Mutational analysis of a nanobody designed against a Bacillaceae monooxygenase

The surface that the binder covers on its target, an antibiotic biosynthesis monooxygenase from Bacillaceae, consists of a helical stretch and the strands beside it. It is largely polar, with glutamates, glutamines and basic residues surrounding a few hydrophobic side chains. The binder is a nanobody of 114 residues.

Target sequence: MQLQLRLLQANEEKGGELFRSLSKVAKSSREENGCIQYVLHRSLEDEDVYVLYETWTDEEALHNHIQSAHYQTYRSEIEPIVKDRSVYKLEKLGS

Starting nanobody: QVQLQESGGGLVQAGGSLRLSCAASGSSLRINAMGWYRQAPGKQREFVAISVKGEITLAGSVKGRFTISRDNAKNTVYLQMNSLEPEDTAVYYCNVELDSDEYWGQGTQVTVSA

Here is the predicted structure of the unmutated complex.
């Protein structure tokens, strides 16, 4: 199981555009074989900050996602409208 | 292990041209995206250009002046910068998405004199 967080901060006045791009890629990503979860969040403290929480069955499922047309469209769309983007690969700790 | 080698920076007069290159070392690399970012002194790093599987996107401030291209056989991305302005002065960084990971170059200085 591969867990990722993607944090994205929109440029000034680009929050709506970023939201629309993230919503589109999330819809397509949830339809992929090997996508367990793909959930879009907005920060309650900064309305220009969005977070994707992603769970994939394995590394190959994540790789196939990154090679997909909807991922490539998302990457091209967001780069000119974000000022910061981070990706964290996560390991679930016991709880 | 992935290494990025950037080159092509330097000093140029306004109106001039430079060509930056960034080569990713390794064999059988699954490169998804290659791009360029820049950071001027005292400013945040900003997007310049990206190539995602042959699809090209340029920042609005450089459209018509800059072009990006890739040589996939050499795992190399190029930034052709024409009609340079003093406002283009910055450290230019290569960014590569390989598999599910991202890599950043060390940066190359571009200085445009009036």
């Amino acid at each position: 199981m591969q867990l990722q967080l993607r944090l994205l901060q929109a440029n000034e006045e680009k929050g709506g555009e970023l939201f629309r791009s993230l919503s589109k890629v999330a819809k397509s990503s949830r339809e992929e074989n090997g996508c367990i979860q793909y959930v879009l969040h907005r920060s309650l403290e900064d309305e220009d900050v969005y977070v994707l929480y992603e769970t994939w069955t394995d590394e190959e499922a994540l790789h196939n996602h990154i090679q997909s047309a909807h991922y490539q469209t998302y990457r091209s769309e967001i780069e000119p409208i974000v000022k910061d983007r981070s990706v964290y690969k996560l390991e679930k700790l016991g709880s | 292990q992935v290494q990025l080698q950037e080159s092509g920076g330097g000093l140029v007069q306004a109106g001039g041209s430079l060509r930056l290159s960034c080569a990713a070392s390794g064999s059988s690399l699954r490169i998804n995206a290659m791009g360029w970012y820049r950071q001027a002194p005292g400013k945040q790093r900003e997007f310049v250009a990206i190539s995602v599987k042959g699809e090209i996107t340029l920042a609005g401030s450089v459209k018509g002046r800059f072009t990006i291209s890739r040589d996939n056989a050499k795992n190399t991305v190029y930034l052709q910068m024409n009609s340079l302005e003093p406002e283009d002065t910055a450290v230019y960084y290569c960014n590569v998405e390989l598999d599910s990971d991202e890599y950043w170059g060390q940066g190359t200085q571009v200085t445009v004199s009036a």

All structures here are modelled, so every effect on binding is a prediction rather than a measurement. Residues are numbered sequentially along each chain, not by an antibody scheme. Each design is made from, and compared with, the best one so far, called the template.

(1) The first design mutates valine 52 to alanine and threonine 57 to serine in CDR2, and serine 100 to aspartate in CDR3. Val52 rests against target Gln72 and Thr57 against target Pro80, while Ser100 contacts the target's Leu62 and hydrogen-bonds to its Lys89. Introduced into this binder, the mutations are a predicted setback for binding. No reliable pose emerges. Trimming the CDR2 side chains may loosen their packing, but the individual effects cannot be separated.

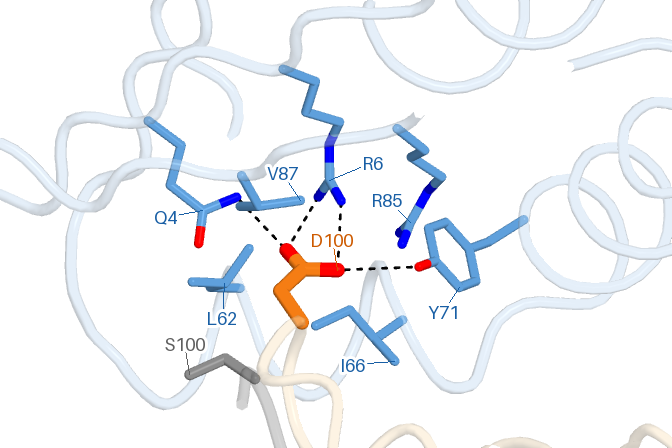
Serine 100 to aspartate near target Leu62, Ile66 and Tyr71, with the old side chain gray, the new one orange and target residues blue. These views use one predicted model apiece and draw its polar contacts as dashes; the text counts only contacts that most of the models share.

(2) Within CDR3, this design changes asparagine 95 to glutamate, aspartate 99 to leucine and glutamate 102 to tryptophan. Asn95 grazes target Arg75 and Arg85, Asp99 grazes target His63 and Ile66, and Glu102 forms a salt bridge with target Arg85. Should the binder carry all three, its affinity is expected to fall. Its placement becomes uncertain, though tryptophan cannot keep the salt bridge, which may contribute.

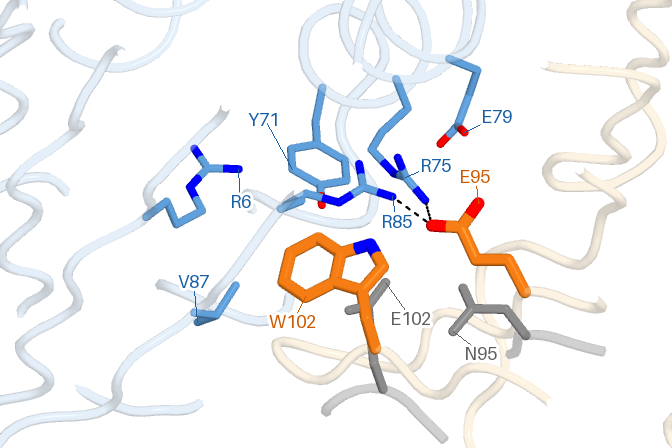
Glutamate 102 to tryptophan and asparagine 95 to glutamate, with target Arg75, Glu79 and Arg85.

(3) Alanine 33 to proline alters a CDR1 residue in faint contact with target Arg75. The variant behaves in the model as a compromised binder, with no dependable pose. Proline restricts the backbone and lacks an amide hydrogen, so it may distort the base of the loop.

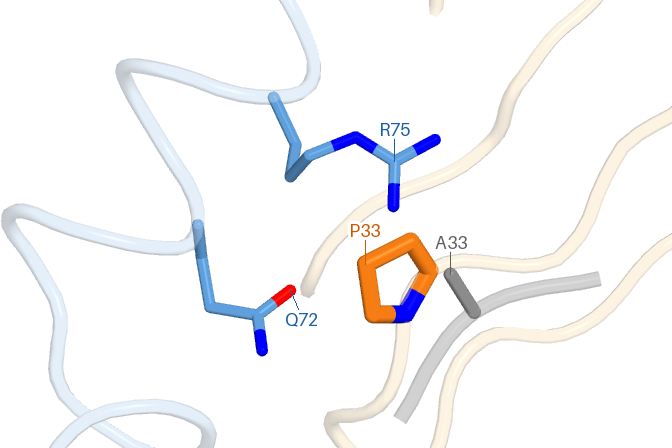
Alanine 33 to proline, with target Gln72 and Arg75.

(4) Asparagine 32 to glutamine in CDR1 is paired with asparagine 95 to phenylalanine. Asn32 lies against target Ile66, and Asn95 just reaches target Arg75 and Arg85. Introduced together, the mutations are a computed setback. The new contacts are unresolved, but both side chains grow, and crowding is a possible cause.

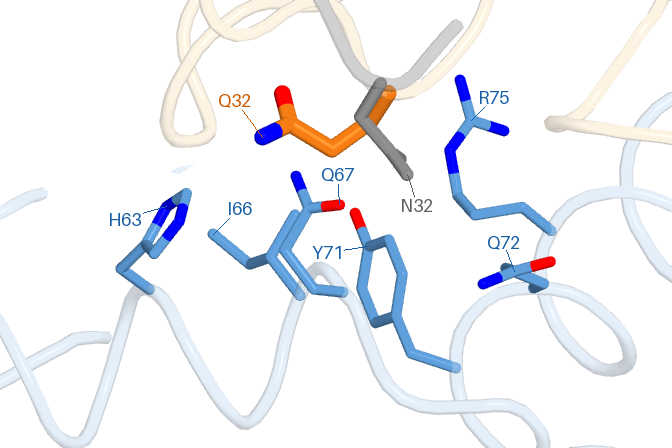
Asparagine 32 to glutamine, with target His63, Ile66 and Gln67.

(5) This design takes asparagine 32 to tyrosine, serine 100 to tryptophan and aspartate 101 to tyrosine. Asn32 meets target Ile66, Ser100 meets target Leu62 and Lys89, and Asp101 forms a salt bridge with that lysine. Should the binder carry these aromatic residues, its predicted affinity will fall. No trustworthy complex results; the rings may be too bulky for sites that held small polar groups.

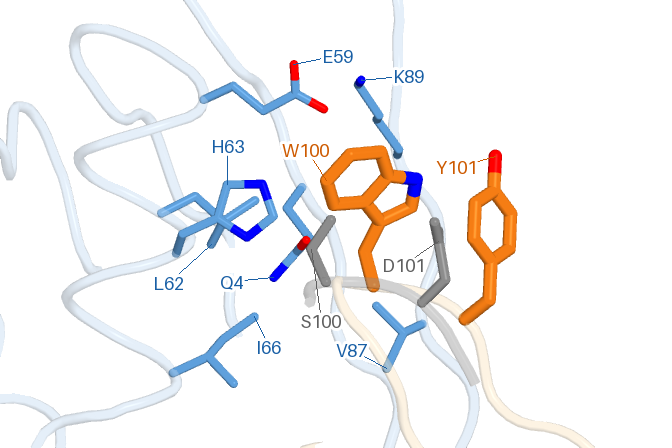
Serine 100 to tryptophan and aspartate 101 to tyrosine, with target Leu62, Ile66 and Lys89.

(6) Lysine 53 to valine in CDR2 accompanies aspartate 99 to leucine. Lys53 hydrogen-bonds to target Gln67 and leans on target Gln72, whereas Asp99 only brushes target His63 and Ile66. The variant is modelled as a poorer binder and cannot be placed with confidence. Both mutations exchange a charge for a hydrophobic group, which may suit this polar surface badly.

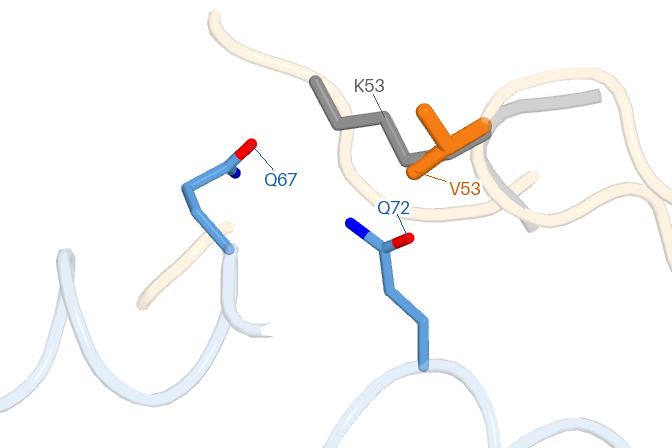
Lysine 53 to valine, laid onto the template's pose, with target Gln67 and Gln72.

(7) Valine 52 to alanine is now made alone, shortening the side chain that rests on target Gln72. Introduced into this binder, it is a predicted setback. Although the pose is uncertain, the effect belongs to this position, and it suggests that valine's methyl groups supply useful packing against the helix.

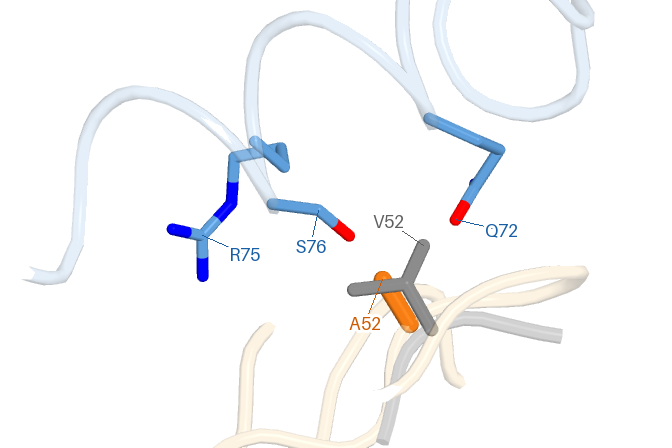
Valine 52 to alanine, with target Gln72, Arg75 and Ser76.

(8) The mutations are lysine 53 to glycine, glutamate 55 to lysine and aspartate 101 to serine. Lys53 engages target Gln67 and Gln72, Glu55 in the same loop skims target Ser76, and Asp101 pairs with target Lys89. Should the binder carry this set, its affinity is predicted to rise. The new residues make only marginal contact: Gly53 with target Gln72, Lys55 with target Thr73 and Ser76, and Ser101 with target Lys89. Elsewhere, binder Glu97 gains packing against target Arg75, and binder Ser100 leaves target Leu62 and gains a hydrogen bond to target Gln4. The loops may settle better, or Lys55 may suit the nearby acidic end of the helix, but no mutation can be credited alone. This design becomes the template.

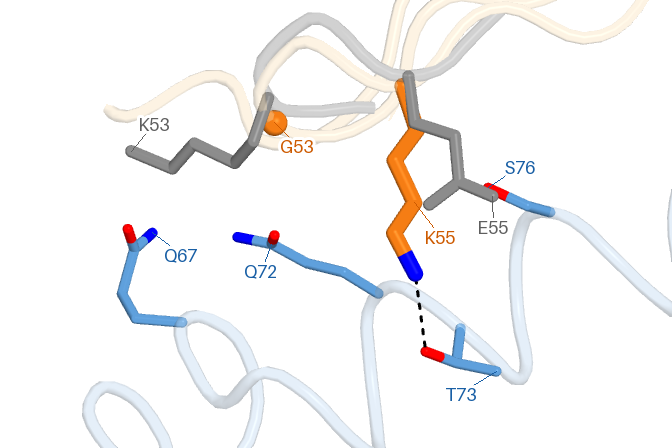
Lysine 53 to glycine and glutamate 55 to lysine, with target Gln67, Gln72, Thr73 and Ser76.

(9) Threonine 57 to leucine is combined with glutamate 97 to glutamine in CDR3. Thr57 now only grazes target Ser76 and Pro80. Glu97 lies against target Tyr71 and Arg75, with a hydrogen bond to the first and a salt bridge to the second. Introduced into the template, the pair is a large predicted setback and leaves no reliable pose. Glutamine keeps glutamate's shape without its charge, so loss of the salt bridge is a plausible cause, although the leucine may share responsibility.

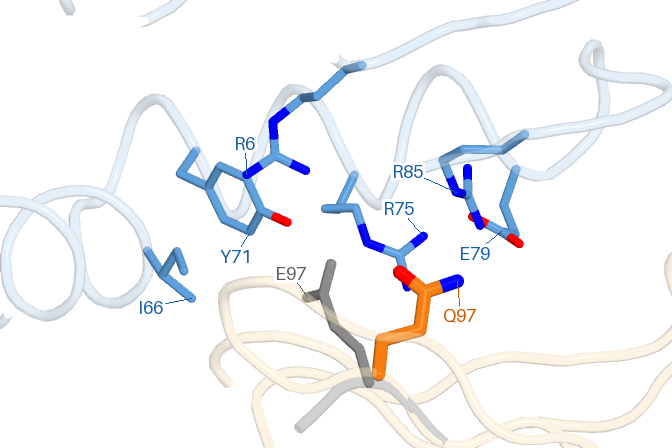
Glutamate 97 to glutamine, superposed on the template's pose, with target Tyr71 and Arg75.

(10) Serine 100 to glycine alters a residue that hydrogen-bonds to target Gln4 and Lys89. Should the binder carry it, its computed affinity will hold roughly steady. Gly100 lightly touches target Arg6, Ile66, Tyr71 and Val87. Binder Asn32 gains a hydrogen bond to target Gln72, while binder Glu102 loses a salt bridge to target Arg75. The serine's bonds appear to be dispensable or compensated, and the template keeps Ser100.

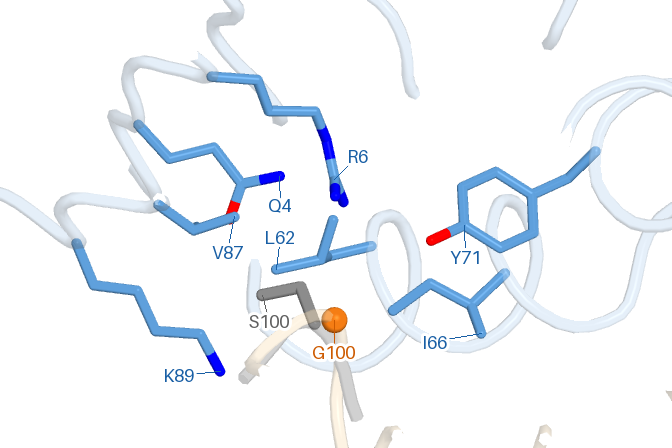
Serine 100 to glycine, with target Gln4, Arg6 and Lys89.

(11) This design changes isoleucine 50 to asparagine, lysine 55 to histidine and glutamate 97 to valine. Ile50 in CDR2 sits against target Glu79, Lys55 skims target Thr73 and Ser76, and Glu97 holds target Tyr71 and Arg75. The variant behaves as a severely compromised binder in the prediction, with no credible pose. Valine can form neither of glutamate's polar interactions, which again points to position 97, though lost packing at position 50 could also matter.

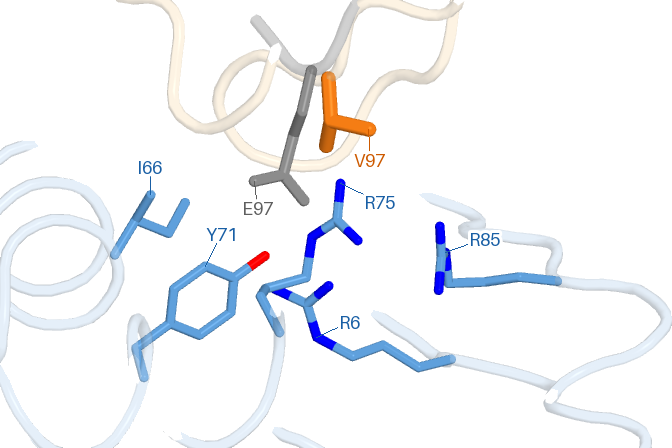
Glutamate 97 to valine, laid onto the template's pose, with target Ile66, Tyr71 and Arg75.

(12) Valine 52 to alanine is repeated in the present template, where Val52 contacts both Gln72 and Arg75 of the target. Introduced here, it is again a modelled setback without a dependable pose. The same result in two backgrounds supports the inference that alanine is too small for this site.

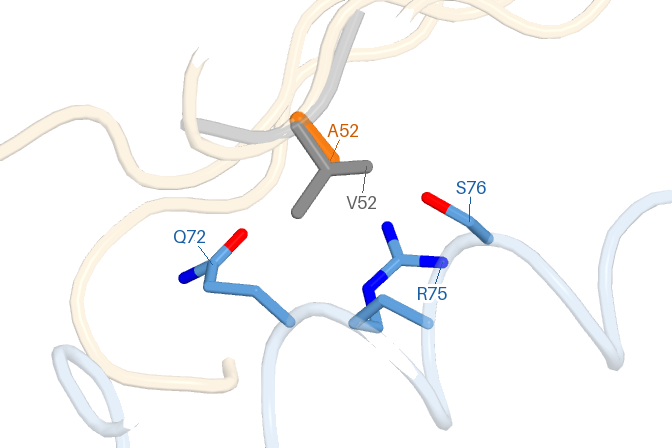
Valine 52 to alanine in the newer template, with target Gln72, Arg75 and Ser76.

(13) Threonine 57 to asparagine replaces a residue that scarcely reaches target Ser76 and Pro80. Should the binder carry it, its affinity is expected to rise. Asn57 hydrogen-bonds to the backbone of target Ser76. Binder Val52 now also rests on that serine, and binder Asn32 bonds to the backbone of target Ile66. The amide extends farther than threonine's hydroxyl and probably secures CDR2 near the end of the helix. The mutation joins the template.

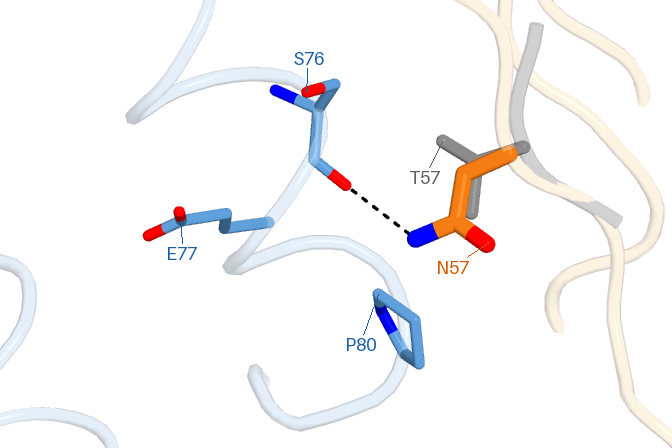
Threonine 57 to asparagine, with target Ser76, Glu77 and Pro80.

(14) Valine 52 to alanine is combined with serine 100 to histidine. Val52 spans target Gln72, Arg75 and Ser76, and Ser100 bonds to target Gln4 while resting on target Ile66. The variant is modelled as a much weaker binder. Ala52 loses Ser76, whereas His100 keeps the serine's contacts and adds target Arg6 and Tyr71. Binder Arg30 and Ile50 gain contacts with target His63 and Ser76 respectively, but binder Asn32 loses its bond to target Ile66 and binder Lys55 its packing on target Thr73. The alanine probably contributes, given its effect alone, but the contacts do not explain so large a decline.

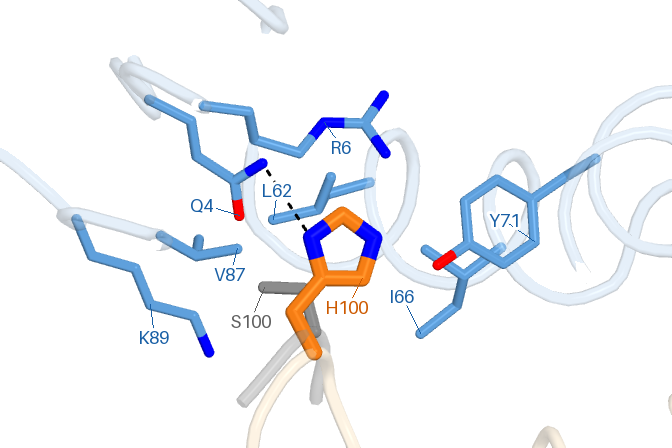
Serine 100 to histidine, with target Gln4, Arg6, Ile66 and Tyr71.

(15) Asparagine 32 to glycine is paired with glutamate 102 to aspartate. Asn32 lies on target Ile66 and bonds to its backbone, and Glu102 forms salt bridges with target Arg75 and Arg85. Introduced into this binder, the pair is a predicted improvement. Gly32 merely brushes target Ile66 and Gln67, Asp102 keeps only the bridge to Arg85, and binder Ser100 gains a hydrogen bond to target Arg6. The contacts alone hardly account for the gain, although smaller residues might let CDR1 and CDR3 sit with less strain. Both mutations are carried forward.

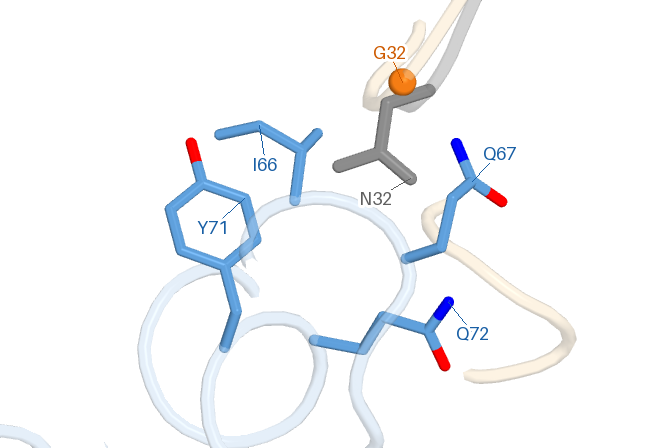
Asparagine 32 to glycine, with target Ile66 and Gln67.

(16) The mutations are arginine 30 to tyrosine, glycine 53 to leucine and aspartate 99 to lysine. Arg30 in CDR1 forms a salt bridge with target Glu60 and lies against target His63. Gly53 grazes target Gln72, and the backbone of Asp99 bonds to target Lys89. Should the binder carry all three, its predicted affinity will fall sharply. Tyr30 retains only His63, Leu53 meets target Gln67 and Gln72, and Lys99 adds a salt bridge to target Glu59. Binder Ile50 loses its packing on target Arg75. The new contacts may fail to repay the loss of the Glu60 bridge or of glycine's flexibility.

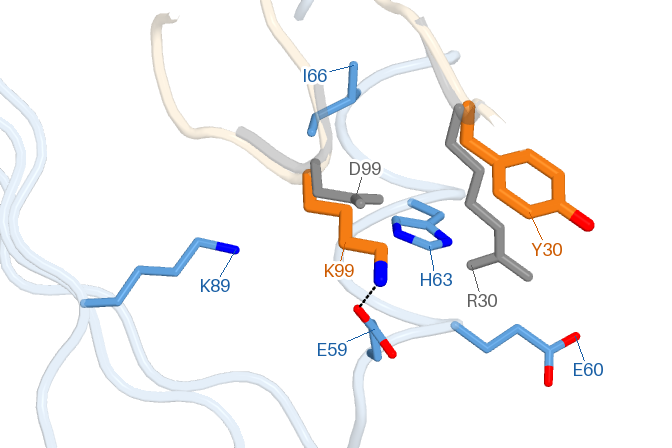
Aspartate 99 to lysine and arginine 30 to tyrosine, with target Glu59, Glu60 and His63.

(17) Aspartate 99 to glycine removes the side chain from a residue whose backbone bonds to target Lys89. The variant behaves in the model as about equivalent to the template and is not retained. That bond persists, and the backbone of binder Ile31 gains one to target Gln67. The carboxylate therefore seems to contribute little.

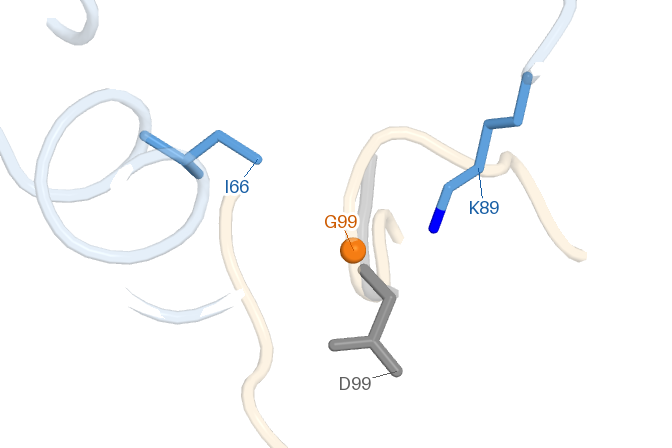
Aspartate 99 to glycine, with target Ile66 and Lys89.

(18) Valine 52 to leucine accompanies aspartate 99 to phenylalanine. Val52 covers target Gln72, Arg75 and Ser76, and Asp99 makes its backbone bond to target Lys89. Introduced together, the mutations are a large computed setback. Phe99 preserves the bond, but Leu52 exchanges Ser76 for target Tyr71, and binder Lys55 no longer rests on target Gln72 and Thr73. The longer leucine may displace CDR2, although a cost from phenylalanine cannot be excluded.

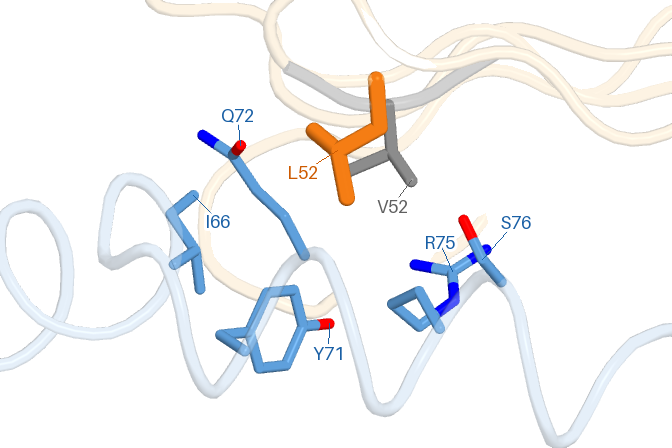
Valine 52 to leucine, with target Tyr71, Gln72, Arg75 and Ser76.

The best design overall is design 15, which has a confidently modelled interface and is predicted to bind far better than the starting nanobody. It carries asparagine 32 to glycine, lysine 53 to glycine, glutamate 55 to lysine, threonine 57 to asparagine, aspartate 101 to serine and glutamate 102 to aspartate.

Final sequence: QVQLQESGGGLVQAGGSLRLSCAASGSSLRIGAMGWYRQAPGKQREFVAISVGGKINLAGSVKGRFTISRDNAKNTVYLQMNSLEPEDTAVYYCNVELDSSDYWGQGTQVTVSA

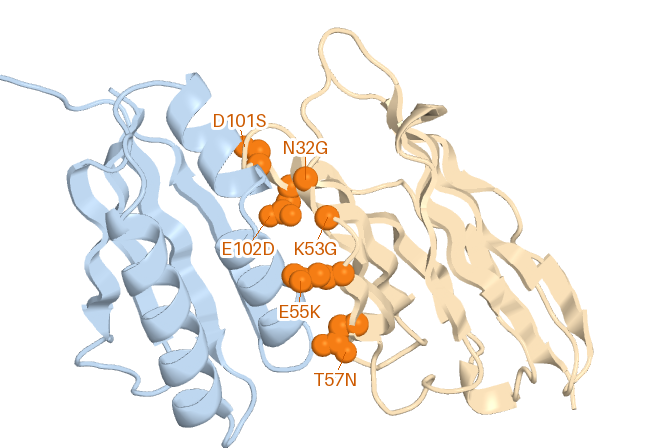
The final complex, with the target pale blue, the binder pale orange and side chains that differ from the start as orange spheres.

Against this target, the predictions favor a binder that matches the surface charges. An acid at position 97 engages target Tyr71 and Arg75, another at 102 pairs with target Arg85, and an arginine at 30 pairs with target Glu60. Designs that remove these charges all fare worse, though each also carries other mutations.

Along the helix, the best-supported preferences are valine at 52, fitted against target Gln72, Arg75 and Ser76, and asparagine at 57, bonded to the backbone of that serine. Binder Lys55 lies over target Gln72 and Thr73, while binder Ile50 and the framework residues Tyr37 and Phe47 together cover target Glu79 and Pro80. Small residues are favored at 32, 53 and 101, on the evidence of combined mutations, and positions 99 and 100 tolerate glycine. The predictions argue against alanine at 52 and proline at 33. More tentatively, they disfavor leucine at 52 and added aromatic or hydrophobic bulk in the loops, even where it creates new contacts.